# Reshaping a nanobody against amidotransferase subunit B

The surface this nanobody covers is mostly helical: a patch of phenylalanines, glycines and aliphatic side chains, with charged residues alongside. It belongs to subunit B of the aspartyl/glutamyl-tRNA(Asn/Gln) amidotransferase from a Bacillota bacterium, and the sequence used may represent just one domain.

Target: MLSEGGNPKDIASKLGYALINDDSEIVKFVNEVLDANPQSIVDFKGGKDRAFGFLVGQVMKASHGKVNPALTSKILMEELKRR

Starting nanobody: QVQLQESGGGLVQAGGSLRLSCAASGRTDGLFSMGWFRQAPGKEREFVAAIILAIGKTYDADSVKGRFAISRDNAKNTVYLQMNSLKPEDTAVYYCAATEDYKVVREPEEADYWGQGTQVTVSS

Predicted starting complex, target first:
Amino acid sequence: MLSEGGNPKDIASKLGYALINDDSEIVKFVNEVLDANPQSIVDFKGGKDRAFGFLVGQVMKASHGKVNPALTSKILMEELKRR
Amino acid sequence: QVQLQESGGGLVQAGGSLRLSCAASGRTDGLFSMGWFRQAPGKEREFVAAIILAIGKTYDADSVKGRFAISRDNAKNTVYLQMNSLKPEDTAVYYCAATEDYKVVREPEEADYWGQGTQVTVSS
Repeated sequence: MLSEGGNPKDIASKLGYALINDDSEIVKFVNEVLDANPQSIVDFKGGKDRAFGFLVGQVMKASHGKVNPALTSKILMEELKRR
Repeated sequence: QVQLQESGGGLVQAGGSLRLSCAASGRTDGLFSMGWFRQAPGKEREFVAAIILAIGKTYDADSVKGRFAISRDNAKNTVYLQMNSLKPEDTAVYYCAATEDYKVVREPEEADYWGQGTQVTVSS
């Protein structure tokens, strides 16, 4: 799924579901994850190199793998800046 | 699968500069992080630098901080290592690495893909 050569929508259709690419829905997942993981926010701002990937992984888990990882990473970074 | 191809290595005098490139091809849209490792003769492969592709955040080994800079061009699926103020101890084979896991490719065991390596030799 994540490593197919096509766009994410085509990959998800072949696997029987659609990826979420709507920013407002991804923002909701991102903020739920950030609210639940305050120490990971501290770790990220302190420069710990595993904090960002952990948070992305938590968003993927919360969305059951349906959010676009690259878009999620961008939105997560923007939401982290606001905190 | 993903293939990584390094280029830009060579012989350079101490104090000089080189720019390495690593082009990724194949199914690259799943990659999360790319990075550079190096291996001098008789030594273990060691971390040099890494980047989170989607957001451009970088991480550097202490030994190269301020001298080396990793960057990316996502349109070309390529990462670069700009190496300045080169020292003889920077002499090594430089390997590109990439991972699909949601982590910085910081340890050799974390890489899903490796390039073939490019030799950098720094003479005094």

All structures and binding outcomes here are computed, and none has been measured. Numbering runs sequentially along each chain, without an antibody numbering scheme. Every substitution is in the binder, and each trial is compared with the template, the best design so far.

At the outset, binder Phe32 in CDR1 and Tyr102 in CDR3 lie over target Gly53 and Val56. CDR2 covers target Phe52 and its surroundings, while binder Arg106 and Glu110 pair with target Asp49 and Arg50.

## Trial 1: glycine 30 to phenylalanine, tyrosine 102 to lysine

This change is predicted to hurt binding severely. In the template, Tyr102 rests on target Gly53, Val56, Met60 and Pro69, while Gly30 in CDR1 makes no lasting contact. The variant cannot be placed reliably. Glycine leaves room for a flat ring against a helix, and a charged lysine probably fits there poorly, though Phe30 may contribute.

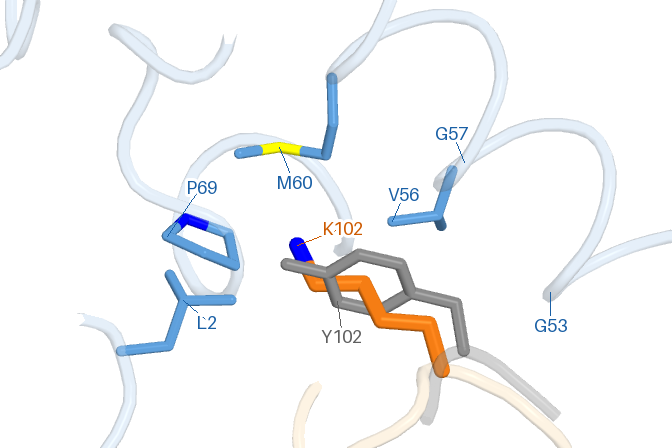
Tyrosine 102 to lysine near target Gly53, Val56, Met60 and Pro69, overlaid on the template pose, with the old side chain gray, the new one orange and target residues blue. Here and below, any dashes link polar atoms that lie close in one sampled model; a bond that most other predictions lack is treated as absent in the text.

## Trial 2: arginine 27 to tyrosine, isoleucine 52 to histidine

The Tyr27, His52 variant is expected to bind much less tightly than the template. Arg27 in CDR1 has no regular partner, but binder Ile52 presses against target Phe52. A polar imidazole may disturb that hydrophobic contact, although no dependable pose emerges to show it.

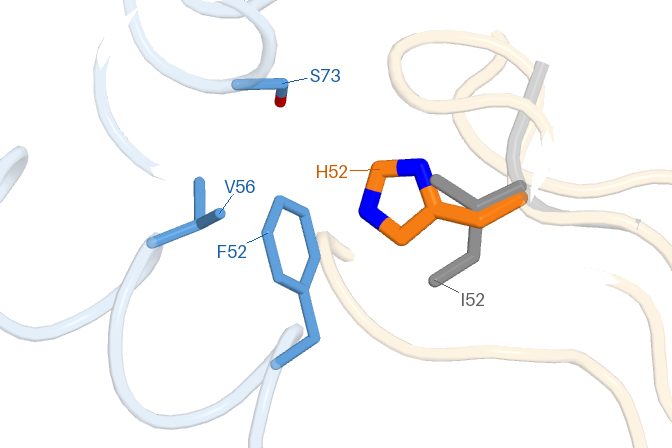
Isoleucine 52 to histidine near target Phe52, Val56 and Ser73, overlaid on the template pose.

## Trial 3: tyrosine 102 to isoleucine, lysine 103 to glutamine

With Ile102 and Gln103, the binder likely ranks far below the template. Its placement becomes uncertain. Lys103 only grazes target Arg50 and Gly53, so I suspect the lost tyrosine: isoleucine is hydrophobic but lacks the ring's broad face.

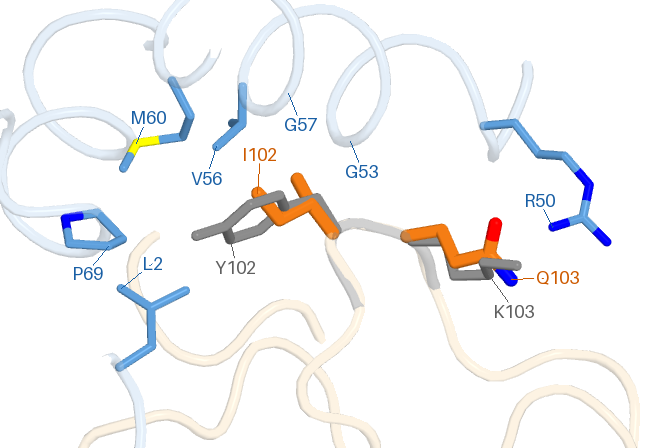
Tyrosine 102 to isoleucine and lysine 103 to glutamine near target Arg50, Gly53 and Met60, overlaid on the template pose.

## Trial 4: glutamate 100 to isoleucine, glutamate 110 to proline

Against the target, Ile100 and Pro110 make for a much worse predicted binder, with no settled binding mode. Proline removes the carboxylate that pairs with target Arg50 and constrains the CDR3 backbone. Glu100 has no persistent target contact, but could matter to the loop's shape.

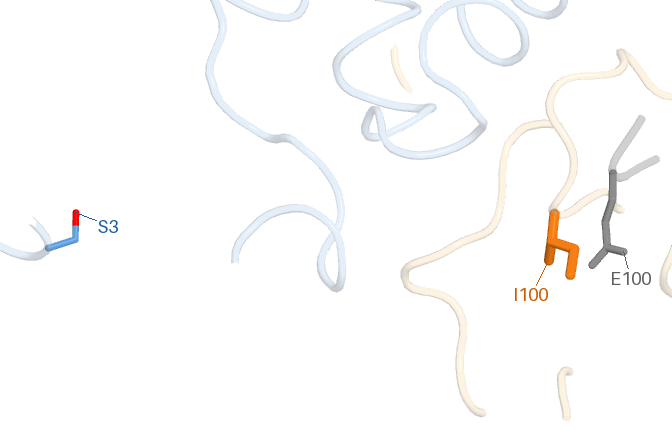
Glutamate 100 to isoleucine, with target Ser3.

## Trial 5: lysine 103 to valine, arginine 106 to lysine

Consider Val103 with Lys106, a pair predicted to improve binding. Lys106 keeps the salt bridge to target Asp49 and also packs against that residue. Val103 gives up the light touch on target Arg50 and Gly53, and binder Tyr102 loses target Pro69. Removing a positive charge near Arg50 may help, as may the closer fit at Asp49. This variant becomes the template.

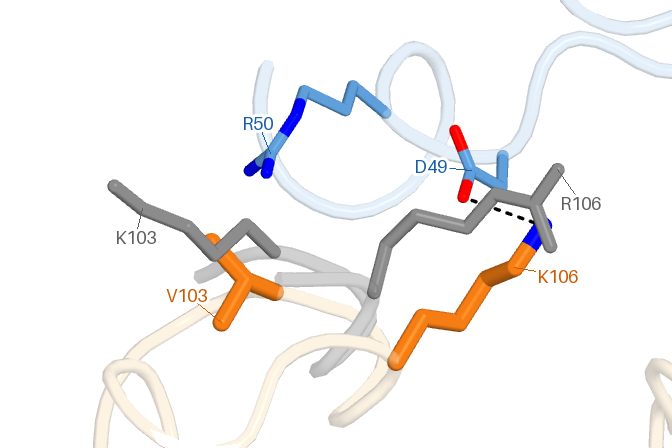
Arginine 106 to lysine and lysine 103 to valine, with target Asp49 and Arg50.

## Trial 6: aspartate 29 to leucine, glutamate 100 to serine

This change hurts predicted binding badly. In the current template, Asp29 in CDR1 forms a salt bridge with target Lys9, which leucine cannot make. Position 100 has no steady partner as either glutamate or serine, so the contacts cannot reveal its share of the loss.

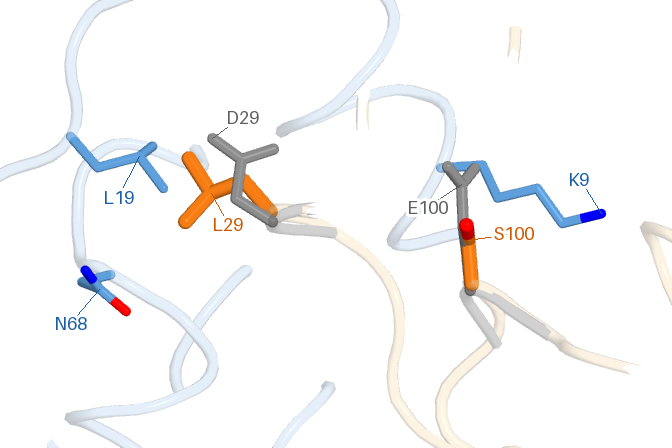
Aspartate 29 to leucine and glutamate 100 to serine near target Lys9, Leu19 and Asn68, with the template overlaid on the new pose.

## Trial 7: valine 104 to asparagine, glutamate 110 to isoleucine

The Asn104, Ile110 variant is modelled as binding far less tightly than the template. Val104 normally sits against target Asp49, and Glu110 pairs with target Arg50. Altering both may undo this charged edge of the interface, and no convincing pose remains.

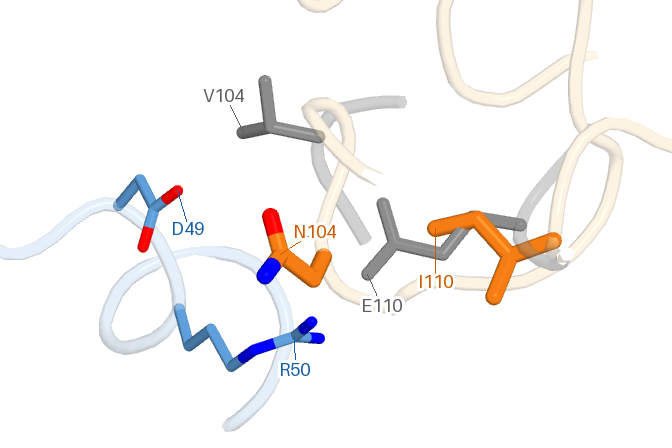
Valine 104 to asparagine and glutamate 110 to isoleucine near target Asp49 and Arg50, overlaid on the template pose.

## Trial 8: aspartate 29 to arginine, tyrosine 102 to lysine

With Arg29 and Lys102, the binder is predicted to fall far below the template. Position 29 now carries the same charge as target Lys9, and the ring covering target Gly53, Val56, Gly57 and Met60 is gone. As with Lys102 in trial 1, the complex cannot be modelled reliably.

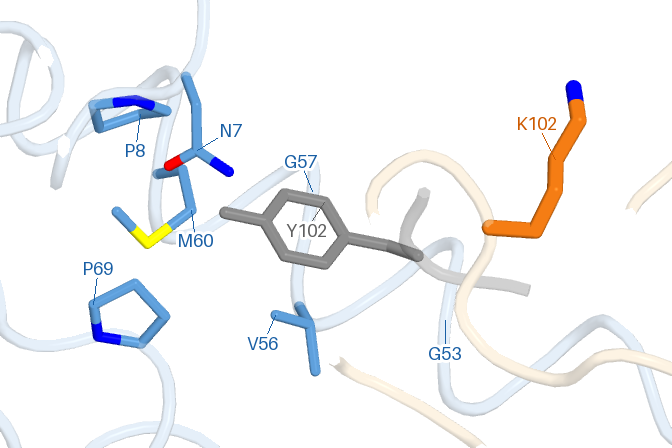
Tyrosine 102 to lysine near target Gly53, Val56, Gly57 and Met60, overlaid on the template pose.

## Trial 9: glycine 30 to serine, glutamate 110 to aspartate

Ser30 and Asp110 make for an essentially unchanged binder in the prediction, so the template stays. The shorter acid only brushes target Arg50, and Ser30, like glycine, finds no regular partner. Binder Tyr102 regains target Pro69 while binder Ile55 loses target Lys74. The Arg50 salt bridge appears dispensable in this setting.

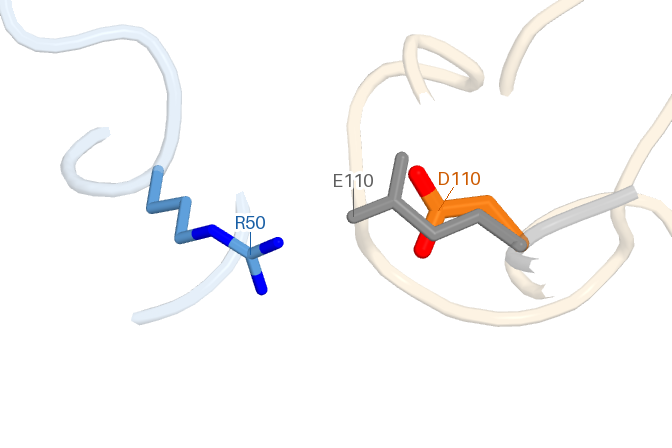
Glutamate 110 to aspartate, with target Arg50.

## Trial 10: isoleucine 52 to phenylalanine, isoleucine 55 to tyrosine

Consider these two aromatic substitutions, which are expected to worsen binding sharply. Both binder isoleucines contact target Phe52, and Ile55 also meets target Ser73, Lys74 and Met77. The variant has no trustworthy pose, perhaps because the rings overfill the space around CDR2.

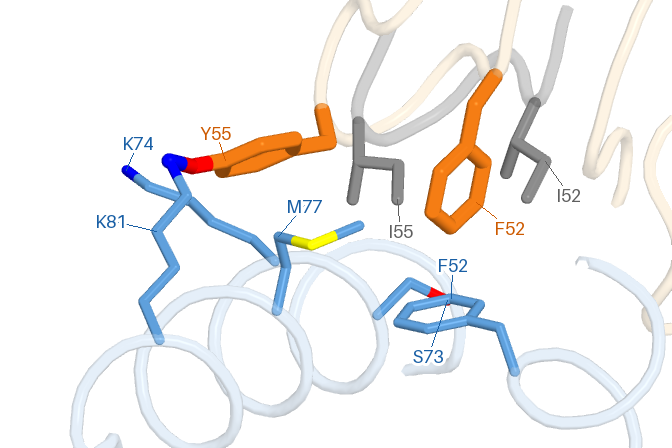
Isoleucine 55 to tyrosine and isoleucine 52 to phenylalanine, with target Phe52, Ser73, Lys74 and Met77.

## Trial 11: valine 104 to isoleucine, lysine 106 to arginine

This conservative change is predicted to hurt binding greatly. Both new side chains still lie against target Asp49, and Arg106 keeps the salt bridge. The contacts do not explain the drop, though two larger residues may crowd the aspartate.

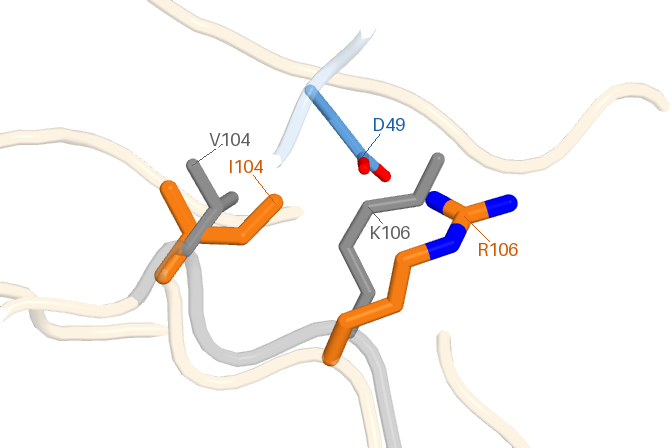
Lysine 106 to arginine and valine 104 to isoleucine, with target Asp49.

## Trial 12: valine 103 to glutamate, lysine 106 to alanine

The Glu103, Ala106 variant is expected to bind less tightly than the template. Alanine forfeits both the packing and the salt bridge at target Asp49, merely skimming target Arg50, and Glu103 finds no stable partner. The binder also adopts a different pose, suggesting that the Asp49 pairing helps orient it.

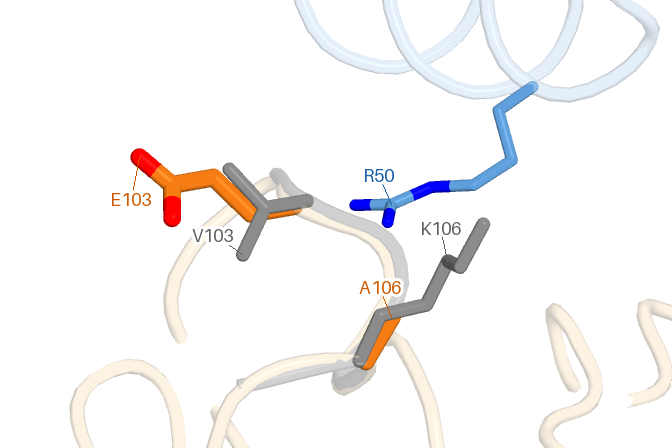
Lysine 106 to alanine and valine 103 to glutamate near target Arg50, with the template overlaid on the new pose.

## Trial 13: tyrosine 102 to proline, valine 103 to threonine

With Pro102 and Thr103, the binder likely ranks far below the template, and its position is unresolved. Val103 has no steady contact to lose. Proline, however, removes the ring spanning target Gly53 to Met60 and restricts the backbone, making it the likelier cause.

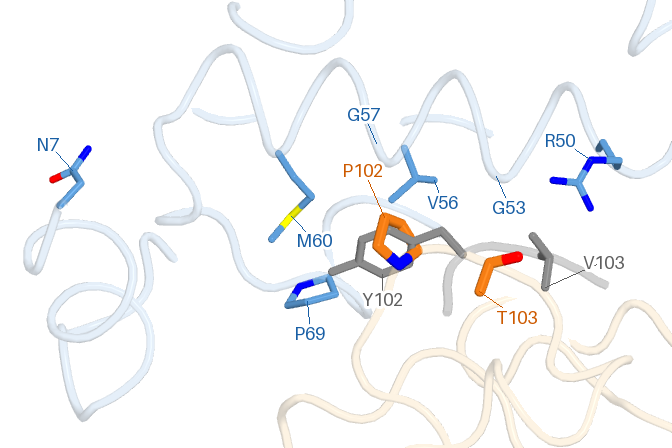
Tyrosine 102 to proline and valine 103 to threonine, with target Arg50, Gly53, Val56 and Met60.

## Trial 14: arginine 27 to histidine, glycine 30 to glutamate

His27 and Glu30 make for a binder with about the same predicted strength, and the template is retained. Neither CDR1 position engages the target consistently, before or after. Their tolerance here suggests that the losses in trials 1 and 2 came from positions 102 and 52, though the side chains tried differ.

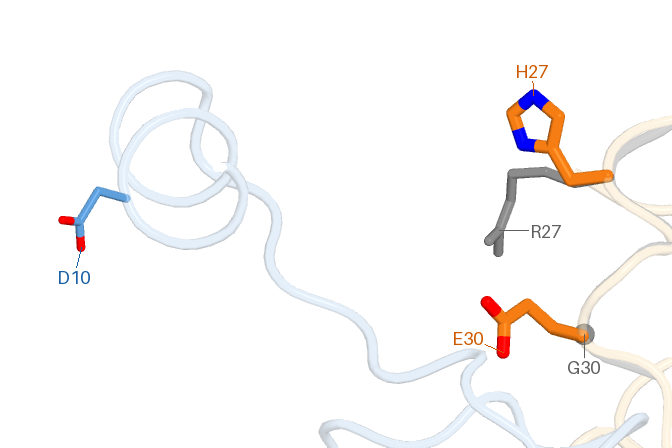
Glycine 30 to glutamate and arginine 27 to histidine, with target Asp10.

## Trial 15: valine 104 to isoleucine, glutamate 110 to aspartate

Consider Ile104 with Asp110, which tends to worsen modelled binding. Ile104 still contacts target Asp49, Asp110 loses the salt bridge to target Arg50, and binder Phe32 leaves target Gly53. Since Asp110 was tolerated in trial 9, suspicion falls on the extra bulk of Ile104, also present in trial 11.

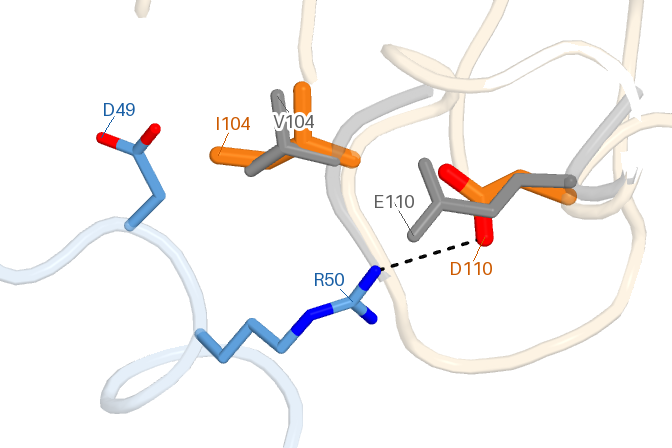
Valine 104 to isoleucine and glutamate 110 to aspartate, with target Asp49 and Arg50.

## Trial 16: aspartate 29 to serine, isoleucine 55 to valine

This change is predicted to help binding. Ser29 gives up the salt bridge to target Lys9, while Val55 retains isoleucine's contacts with target Phe52, Ser73, Lys74 and Met77. Binder Lys57 now reaches target Met77, and binder Tyr102 recovers target Pro69. The smaller valine may let CDR2 seat better, though neither substitution is tested alone. Both are carried into the new template.

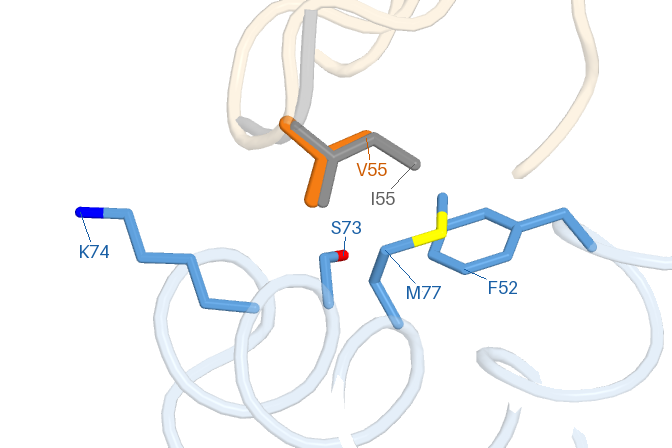
Isoleucine 55 to valine, with target Phe52, Ser73, Lys74 and Met77.

## Trial 17: valine 55 to isoleucine, glutamate 100 to serine

The Ile55, Ser100 variant is computed to bind far less tightly than the template. Position 55 keeps its partners, but binder Phe32 loses target Val56, binder Lys57 loses target Met77, and binder Val104 loses target Asp49. Restoring isoleucine may account for some of this. Ser100 still makes no steady contact, yet it also accompanied the large drop in trial 6, so Glu100 may support CDR3 indirectly.

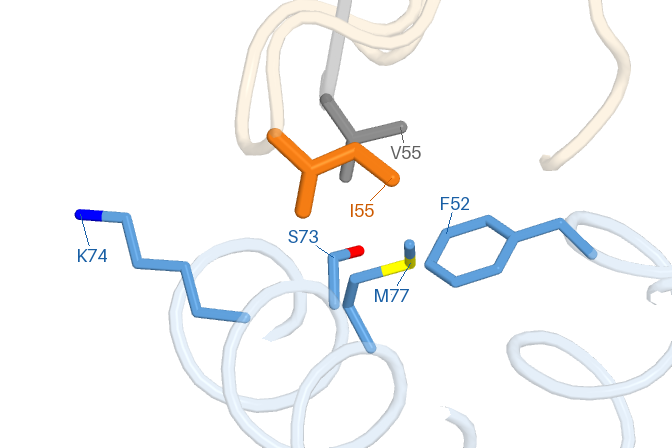
Valine 55 to isoleucine, with target Phe52, Ser73, Lys74 and Met77.

## Trial 18: isoleucine 52 to glycine, alanine 54 to arginine

With Gly52 and Arg54, the binder is predicted to rank far below the template, without a credible pose. Glycine removes the side chain lying against target Phe52, while arginine puts bulk and charge where Ala54 meets target Ala70. Either could unseat CDR2.

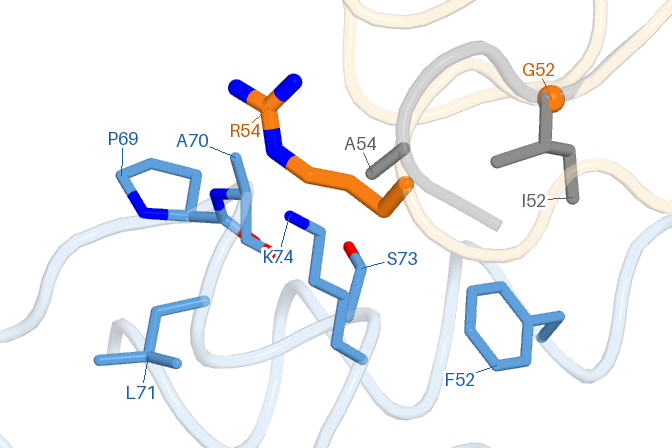
Isoleucine 52 to glycine and alanine 54 to arginine near target Phe52 and Ala70, overlaid on the template pose.

## What this target wants from a binder

The best design comes from trial 16 and combines aspartate 29 to serine, isoleucine 55 to valine, lysine 103 to valine and arginine 106 to lysine. It is predicted to bind far better than the starting nanobody, with a confidently modelled interface.

Final nanobody: QVQLQESGGGLVQAGGSLRLSCAASGRTSGLFSMGWFRQAPGKEREFVAAIILAVGKTYDADSVKGRFAISRDNAKNTVYLQMNSLKPEDTAVYYCAATEDYVVVKEPEEADYWGQGTQVTVSS

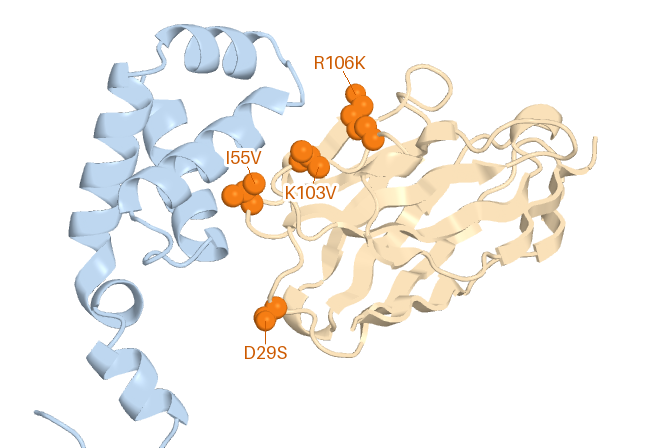
The final complex, with the target pale blue, the binder pale orange and side chains that differ from the start as orange spheres.

The predictions favor aromatic cover for the target helix carrying Gly53, Val56 and Gly57, supplied by binder Tyr102 and the never-varied Phe32. In CDR2 they favor compact hydrophobic side chains: binder Ile52 and Val55 against target Phe52, and Ala54 against target Ala70. Binder Lys57 and Tyr59, also never varied, extend the interface to target Phe44, Met77 and Asp49.

At target Asp49, the preferred arrangement is a small Val104 beside a positive Lys106, with an uncharged Val103 nearby. Binder position 110 appears to want an acid facing target Arg50, even without a full salt bridge. Binder positions 27 and 30 accept some polar substitutions, and the bridge to target Lys9 can be spared.

Because substitutions came in pairs, individual causes remain inferences. Still, the predictions argue against removing the binder's ring at 102, adding bulk at 54, 55 or 104, dropping the charge at 106 or 110, and replacing Ile52 or Glu100, even though that glutamate makes no steady contact with the target.